Designing a minibinder against Penaeus thioredoxin domain-containing protein 17

The starting design is a helical minibinder of 71 residues, set against thioredoxin domain-containing protein 17 from Penaeus.

Target: MVQKIAVEGFDAFVEAVEPFKASGKPVFVLFSGSKTSGGVSWCPDCVTAEPVVKGAVDKAAPEDAVFIYVGVGGRDFWKDPNCVFRTDARTKLKSVPTLMKYGTAQRLEEEQCAKADMVEMLFEDA

Starting binder: DRVRRRFEKVLRRFERILDFGESFEAAERVARSFLLDFLESLRRGGEEELARYFEEEFRRFIEERRRRYNQ

Computed backbone of the complex, before any changes:
């Protein structure tokens, strides 16, 4: 069964990936616009992608995989060009949603994250 | 031989992305993310010349494939 973790913000993201850096387990991270008071992400593309990605994790992710959901912060925080998720070498995000295989260059962005066959392809061993 | 098979897998992923109905540009972008991972693994192993070779091979493949795609 795939281990699932949900965190908010960059510091929590760093802490969440740290135990798995040397584990050899594939780590997949979905970066999404954080949920507002209504419980729904401010990012429409993220709202569309989230159920697709979560369904694909259950269907196709390797059993030893770790899946981490990361809220990147509010819209104003994200839109700042100096946002740490955009500038830090570990993430260098250009858009949300982004689904990445952590520690590699492999990622899907925006509408690609809402396409189950694309997400499933990312989960395949490369 | 194993190295070439890894590179060919990147090319096959490009073709699969096109078959999924993605634009040529989207397929190239996603496939390049797999290529970069492959090239980095070669560089970590000290194979800089080989990494440059496959980077150029990917560029040539994309140029040739784009011509057929636009026909």
């Amino acid at each position: 069964m795939v281990q699932k973790i949900a965190v908010e913000g960059f510091d929590a993201f760093v802490e969440a990936v740290e135990p798995f850096k040397a584990s050899g387990k594939p780590v997949f991270v979905l970066f999404s616009g954080s949920k507002t008071s209504g419980g729904v992400s401010w990012c429409p593309d993220c709202v569309t992608a989230e159920p697709v990605v979560k369904g694909a994790v259950d269907k196709a992710a390797p059993e030893d995989a770790v899946f981490i959901y990361v809220g990147v912060g509010g819209r104003d925080f994200w839109k700042d060009p100096n946002c740490v998720f955009r500038t830090d070498a570990r993430t260098k995000l250009k858009s949300v949603p982004t689904l990445m295989k952590y520690g590699t260059a492999q990622r899907l962005e925006e509408e690609q994250c809402a396409k189950a066959d694309m997400v499933e392809m990312l989960f395949e061993d490369a | 031989d194993r190295v070439r098979r890894r590179f060919e897998k990147v090319l096959r992923r490009f073709e699969r992305i096109l078959d999924f109905g993605e634009s040529f540009e989207a397929a190239e972008r996603v496939a390049r993310s797999f290529l970069l991972d492959f090239l980095e693994s070669l560089r970590r192993g000290g194979e800089e010349e080989l990494a440059r070779y496959f980077e150029e091979e990917f560029r040539r493949f994309i140029e040739e494939r784009r011509r057929r795609y636009n026909q």

All structures and outcomes here are computed, and none is measured.

The binder's first two helices lie against the target's C-terminal region. Binder residues Arg13, Ile17, Phe20, Val30 and Phe34 gather around the target's Met118 and Met121, with Lys9, Arg16, Glu22 and Asp37 making polar contacts nearby. Each variant is compared with the baseline, the best design so far. Mutations are always in the binder.

1. Does R13E/I17V enhance binding? No, predicted binding is diminished. In the baseline, Arg13 rests on the target's Met121 and hydrogen-bonds to its Glu124 backbone, while Ile17 touches both methionines. The variant has no dependable pose. Glutamate may be repelled by the target's acidic tail, and valine may fall short of the methionines.

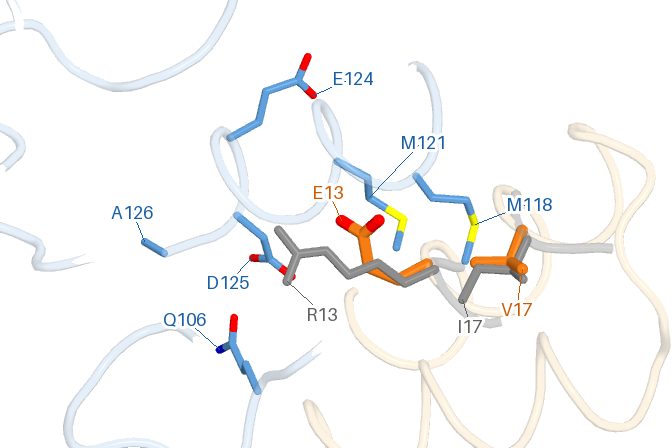
R13E/I17V near the target's Met118, Met121 and Glu124, with old side chains gray, new ones orange and target residues blue. Dashes in these pictures mark polar contacts in a single prediction; a bond that most other predictions lack is treated as absent in the text.

2. Does R13W/R29N damage the interface? Yes, predicted binding suffers badly, and the placement becomes uncertain. Tryptophan may be too bulky to take over Arg13's contacts. Arg29, on helix 2, only grazes the target's Glu109 and Gln112, but its replacement could also contribute.

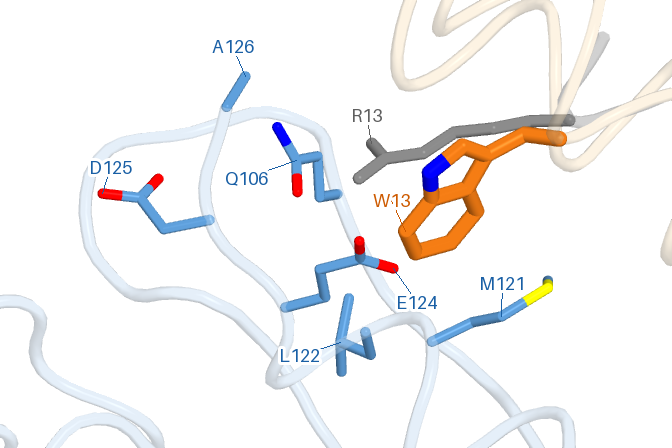
R13W beside the target's Met121, Glu124 and Asp125.

3. Is R13P/E22R an upgrade? No, it is a large predicted downgrade, with no reliable pose. Proline tends to break helices and may distort helix 1. In the following loop, Glu22 forms a salt bridge with the target's Lys115, so arginine would replace an attraction with like charges.

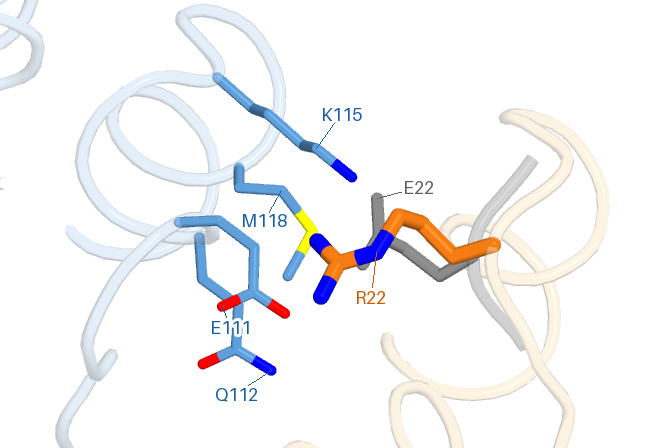
E22R near the target's Lys115 and Met118, with the variant laid onto the earlier design's pose.

4. Would swapping to R16L/F34L improve the binder? No, the prediction is a major setback. Leucine cannot keep Arg16's salt bridge to the target's Glu124, and it is smaller than Phe34, which lies against the target's Gln106, Met121 and Leu122. Either loss could explain why the variant finds no clear position.

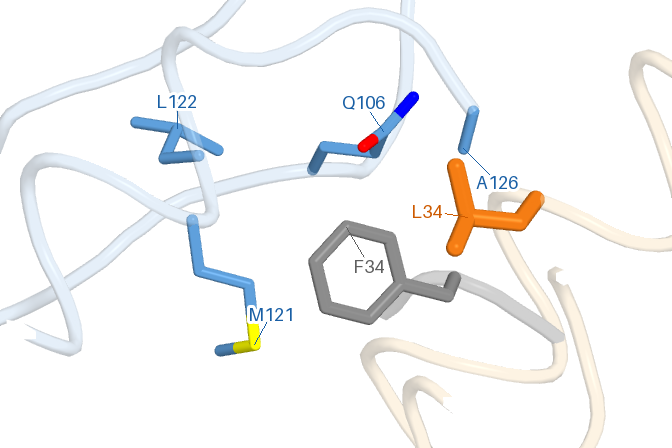
F34L beside the target's Gln106, Met121 and Leu122.

5. Is binding enhanced by R13N? No, it is essentially unaltered in the prediction. Asn13 still rests on the target's Met121, and a hydrogen bond to Asp125 replaces the one to the Glu124 backbone. This position apparently does not need a positive charge.

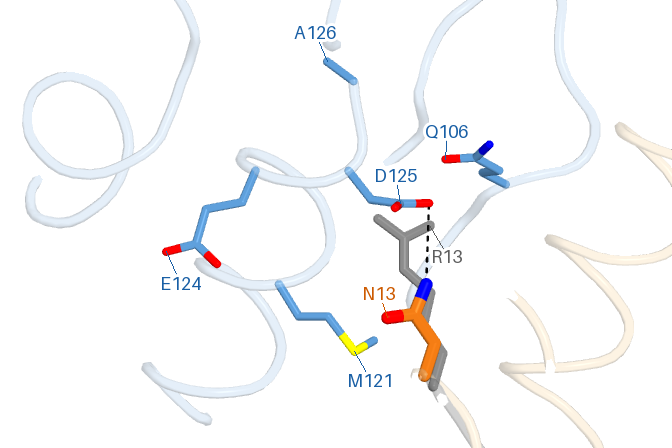
R13N among the target's Met121, Glu124 and Asp125.

6. Does A26K harm the interface? No, predicted binding holds about level. Ala26, on helix 2, only brushes the target's Gln112, whereas lysine reaches Glu111 and forms a salt bridge. Such a pair may gain little if water already satisfies both charges.

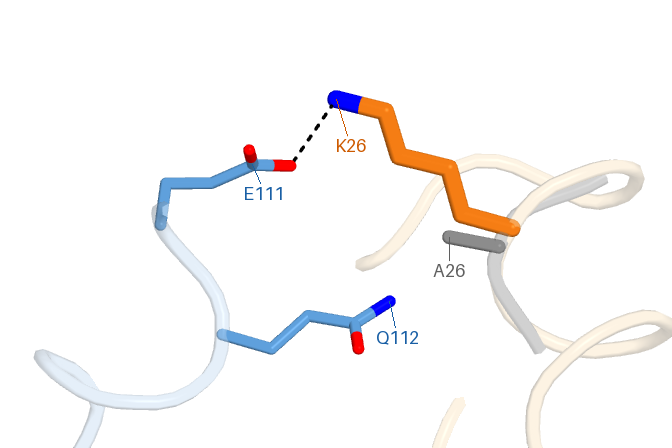
A26K near the target's Glu111 and Gln112.

7. Is V30Q an upgrade on the baseline? No, it is a predicted downgrade. Val30 nestles against the target's Leu108 and Met118. Glutamine keeps Met118 and hydrogen-bonds to the Arg107 backbone, but gives up Leu108. The binder's Ser33 and Asp37 gain contact with the target's Ala105, while Phe34 loses Met121 and Leu122. The new contacts seem a poor trade for hydrophobic packing.

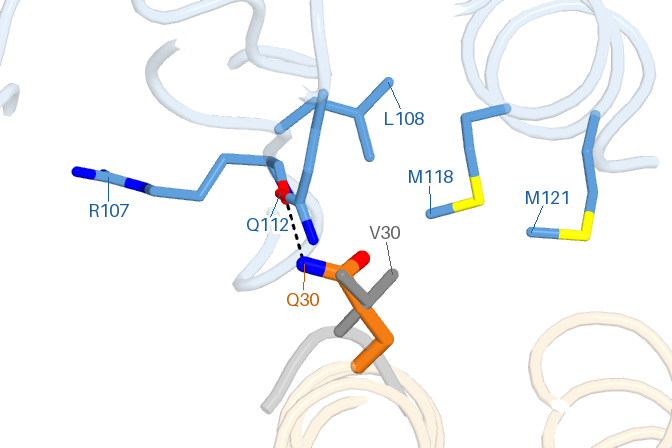
V30Q beside the target's Arg107, Leu108 and Met118.

8. Would moving to R13A be an improvement? No, it is a predicted setback. Alanine hardly reaches the target's Met121 and loses Arg13's hydrogen bond. Since asparagine is tolerated, the position probably needs enough length to meet Met121, a polar tip, or both.

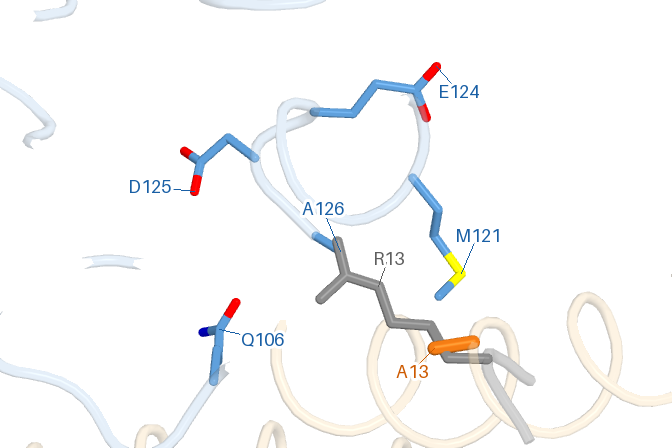
R13A near the target's Met121 and Glu124.

9. Does R16Y/S33M strengthen binding? No, predicted binding falls sharply, and the pose is unresolved. Tyrosine removes the charge that pairs Arg16 with the target's Glu124. Ser33 skims the target's Ala105, Gln106 and Arg107, where methionine may not fit. Their effects cannot be separated here.

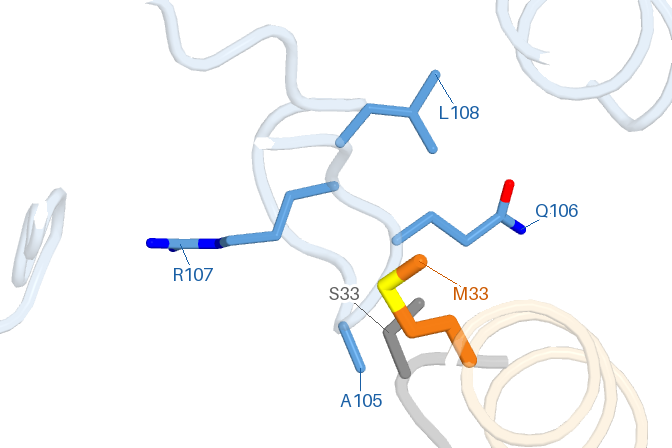
S33M facing the target's Ala105, Gln106 and Arg107.

10. Is V30W damaging? Yes, binding is expected to suffer heavily, and no trustworthy pose emerges. Tryptophan is hydrophobic but probably too large for valine's place against the target's Leu108 and Met118. Together with the glutamine result, this suggests a compact, nonpolar side chain belongs here.

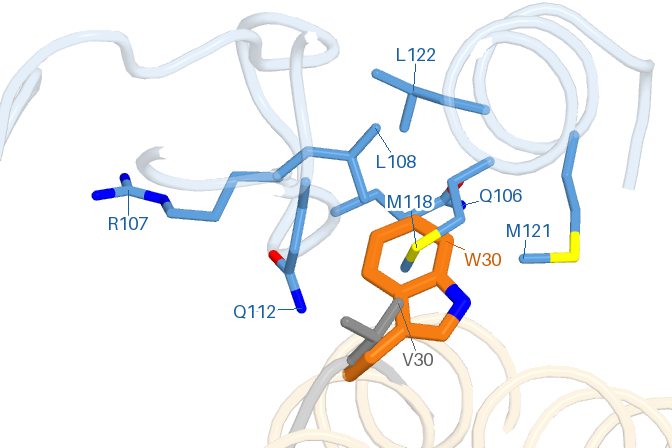
V30W near the target's Leu108, Met118 and Met121.

11. Is F20Q/R29W an upgrade? No, the prediction is a downgrade, with the binder's position left in doubt. Phe20 covers the target's Asp117, Met118 and Met121, and glutamine offers much less nonpolar surface. Tryptophan also adds bulk near the target's Glu109 and Gln112, so either mutation may be responsible.

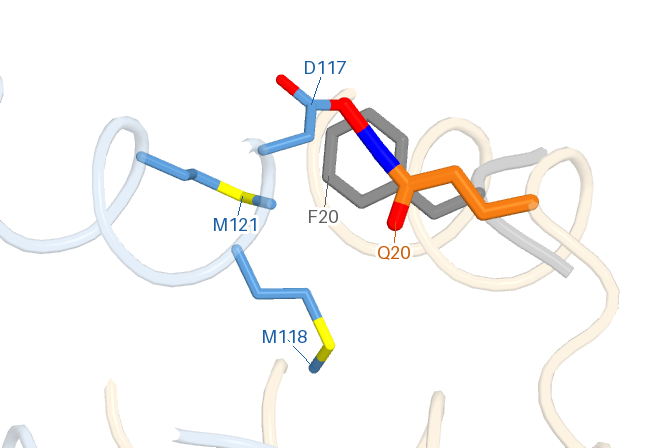
F20Q beside the target's Asp117, Met118 and Met121.

12. Would swapping to F34Y improve the binder? Yes, it is a predicted improvement, and it becomes the baseline. Tyr34 keeps phenylalanine's contact with the target's Gln106 but loses Met121 and Leu122, while the binder's Asp37 gains contact with Ala105. A hydroxyl may suit these polar surroundings, though the contacts do not clearly explain the gain.

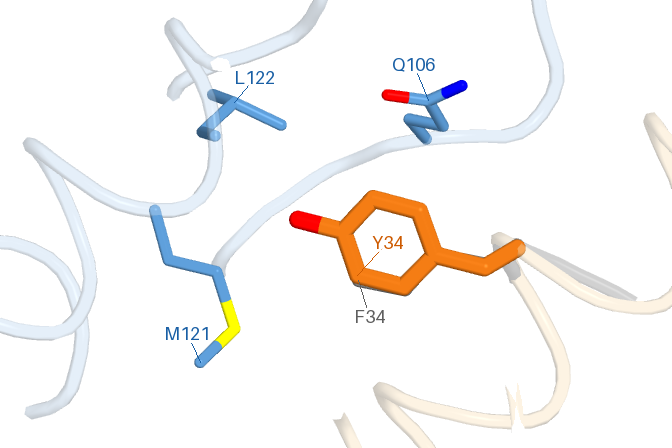
F34Y near the target's Gln106, Met121 and Leu122.

13. Is binding enhanced by A26S/R29S? Yes, predicted binding is enhanced, and both mutations join the baseline. Ser26 turns alanine's glancing contact with the target's Gln112 into a hydrogen bond. Ser29 only brushes Gln112, giving up the salt bridge that Arg29 makes to Glu109 in the F34Y design. The binder's Val30 now meets Gln112, and Ser33 meets Gln106. Helix 2 may be settling closer, but neither serine can be credited alone.

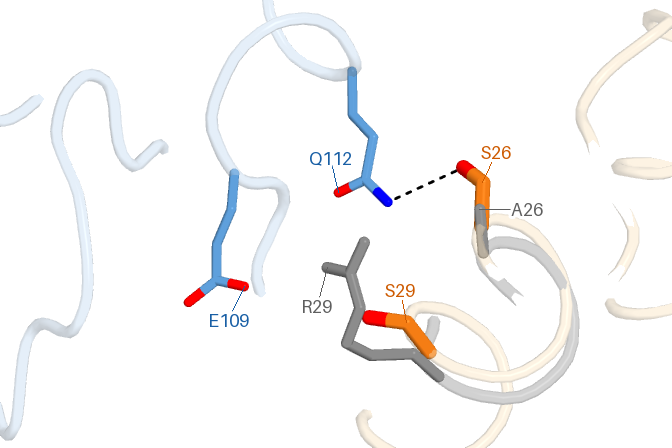
A26S/R29S near the target's Glu109 and Gln112.

14. Does K9H/F20E damage the interface? Yes, predicted binding suffers severely, leaving no credible pose. Lys9 hydrogen-bonds to the backbone of the target's Asp125 and Ala126, which the shorter histidine may not reach. Glutamate replaces Phe20's ring with a negative charge beside the target's Asp117 and Met118, plausibly adding repulsion to lost packing.

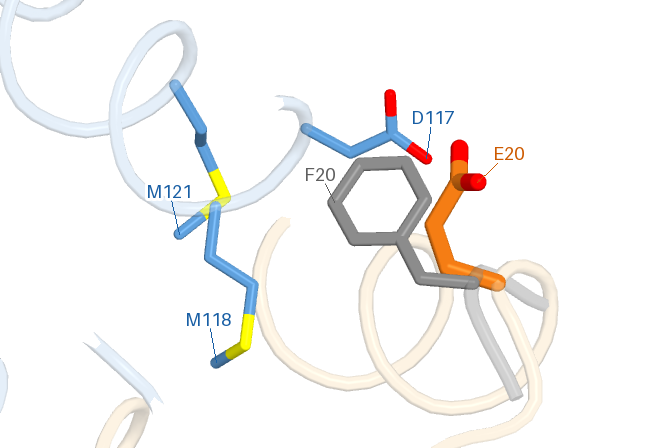
F20E beside the target's Asp117, Met118 and Met121.

15. Is R59K an upgrade? No, it is a sideways move in predicted binding, and the baseline stays. Position 59 lies on helix 3, where neither residue makes lasting contact with the target, and the charge is conserved.

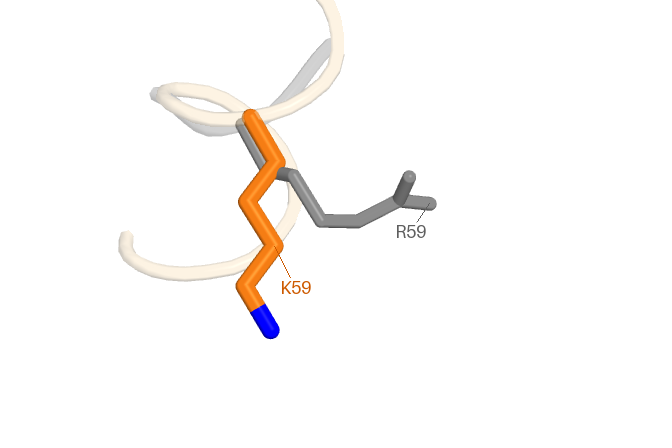
R59K, with no target residue close enough to be drawn.

16. Would adopting S33G improve the binder? Yes, it is a predicted improvement and is kept. Ser33 rests on the target's Gln106 and hydrogen-bonds to the Arg107 backbone, whereas glycine only skims Ala105 and Gln106. The binder's Val30 also loses contact with Gln112. Removing the side chain may relieve crowding, but the contacts alone do not account for the result.

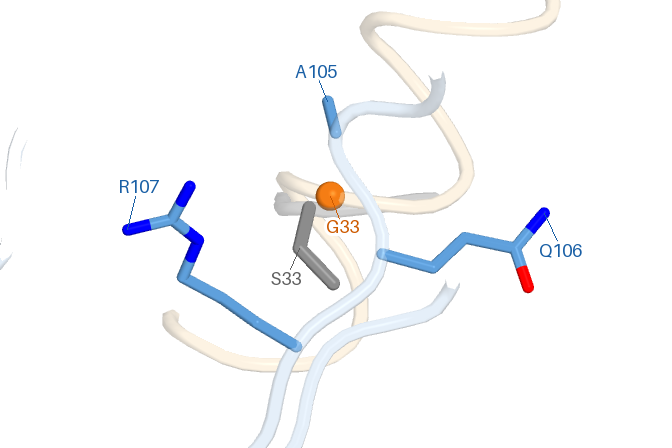
S33G facing the target's Ala105, Gln106 and Arg107.

The best design carries A26S/R29S/S33G/F34Y, all on helix 2. Its predicted binding is far better than that of the starting design, and its interface is modelled with confidence.

Final binder: DRVRRRFEKVLRRFERILDFGESFESAESVARGYLLDFLESLRRGGEEELARYFEEEFRRFIEERRRRYNQ

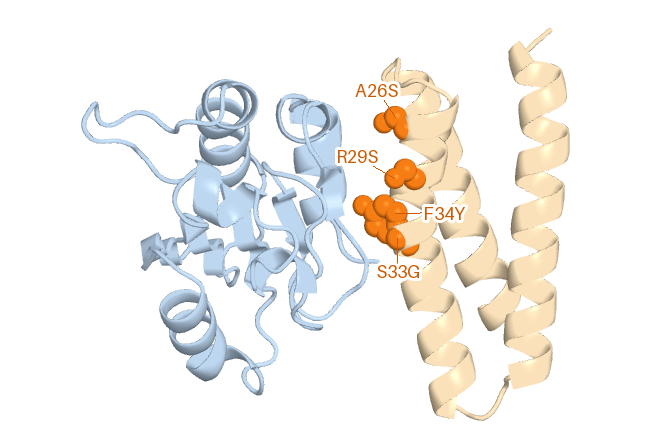
The final complex, with the target pale blue, the binder pale orange and side chains that differ from the start shown as orange spheres.

The predictions favor a binder that covers the target's Leu108, Met118 and Met121 with nonpolar side chains: Ile17, Phe20 and a compact Val30. Tyrosine is preferred to phenylalanine at 34, where it meets Gln106 and, in the final model, Met121 again. Small residues at 26, 29 and 33 suit the rest of helix 2, with Ser26 hydrogen-bonding to the target's Gln112.

Around this center, the favored design pairs Arg16 with the target's Glu124 and Glu22 with its Lys115, while Lys9 holds Ala126 and Asp37 hydrogen-bonds to Ala105 and Gln106. These contacts, like those of Ile17 and Phe20, are never tested singly. Position 13 accepts arginine or asparagine, each offering Met121 contact and a hydrogen bond.

The predictions argue against alanine at 13 and against glutamine or tryptophan at 30. Paired mutations also suggest avoiding polar replacements for Phe20, bulk at 33, proline in helix 1 and the loss of the charges at 16 and 22.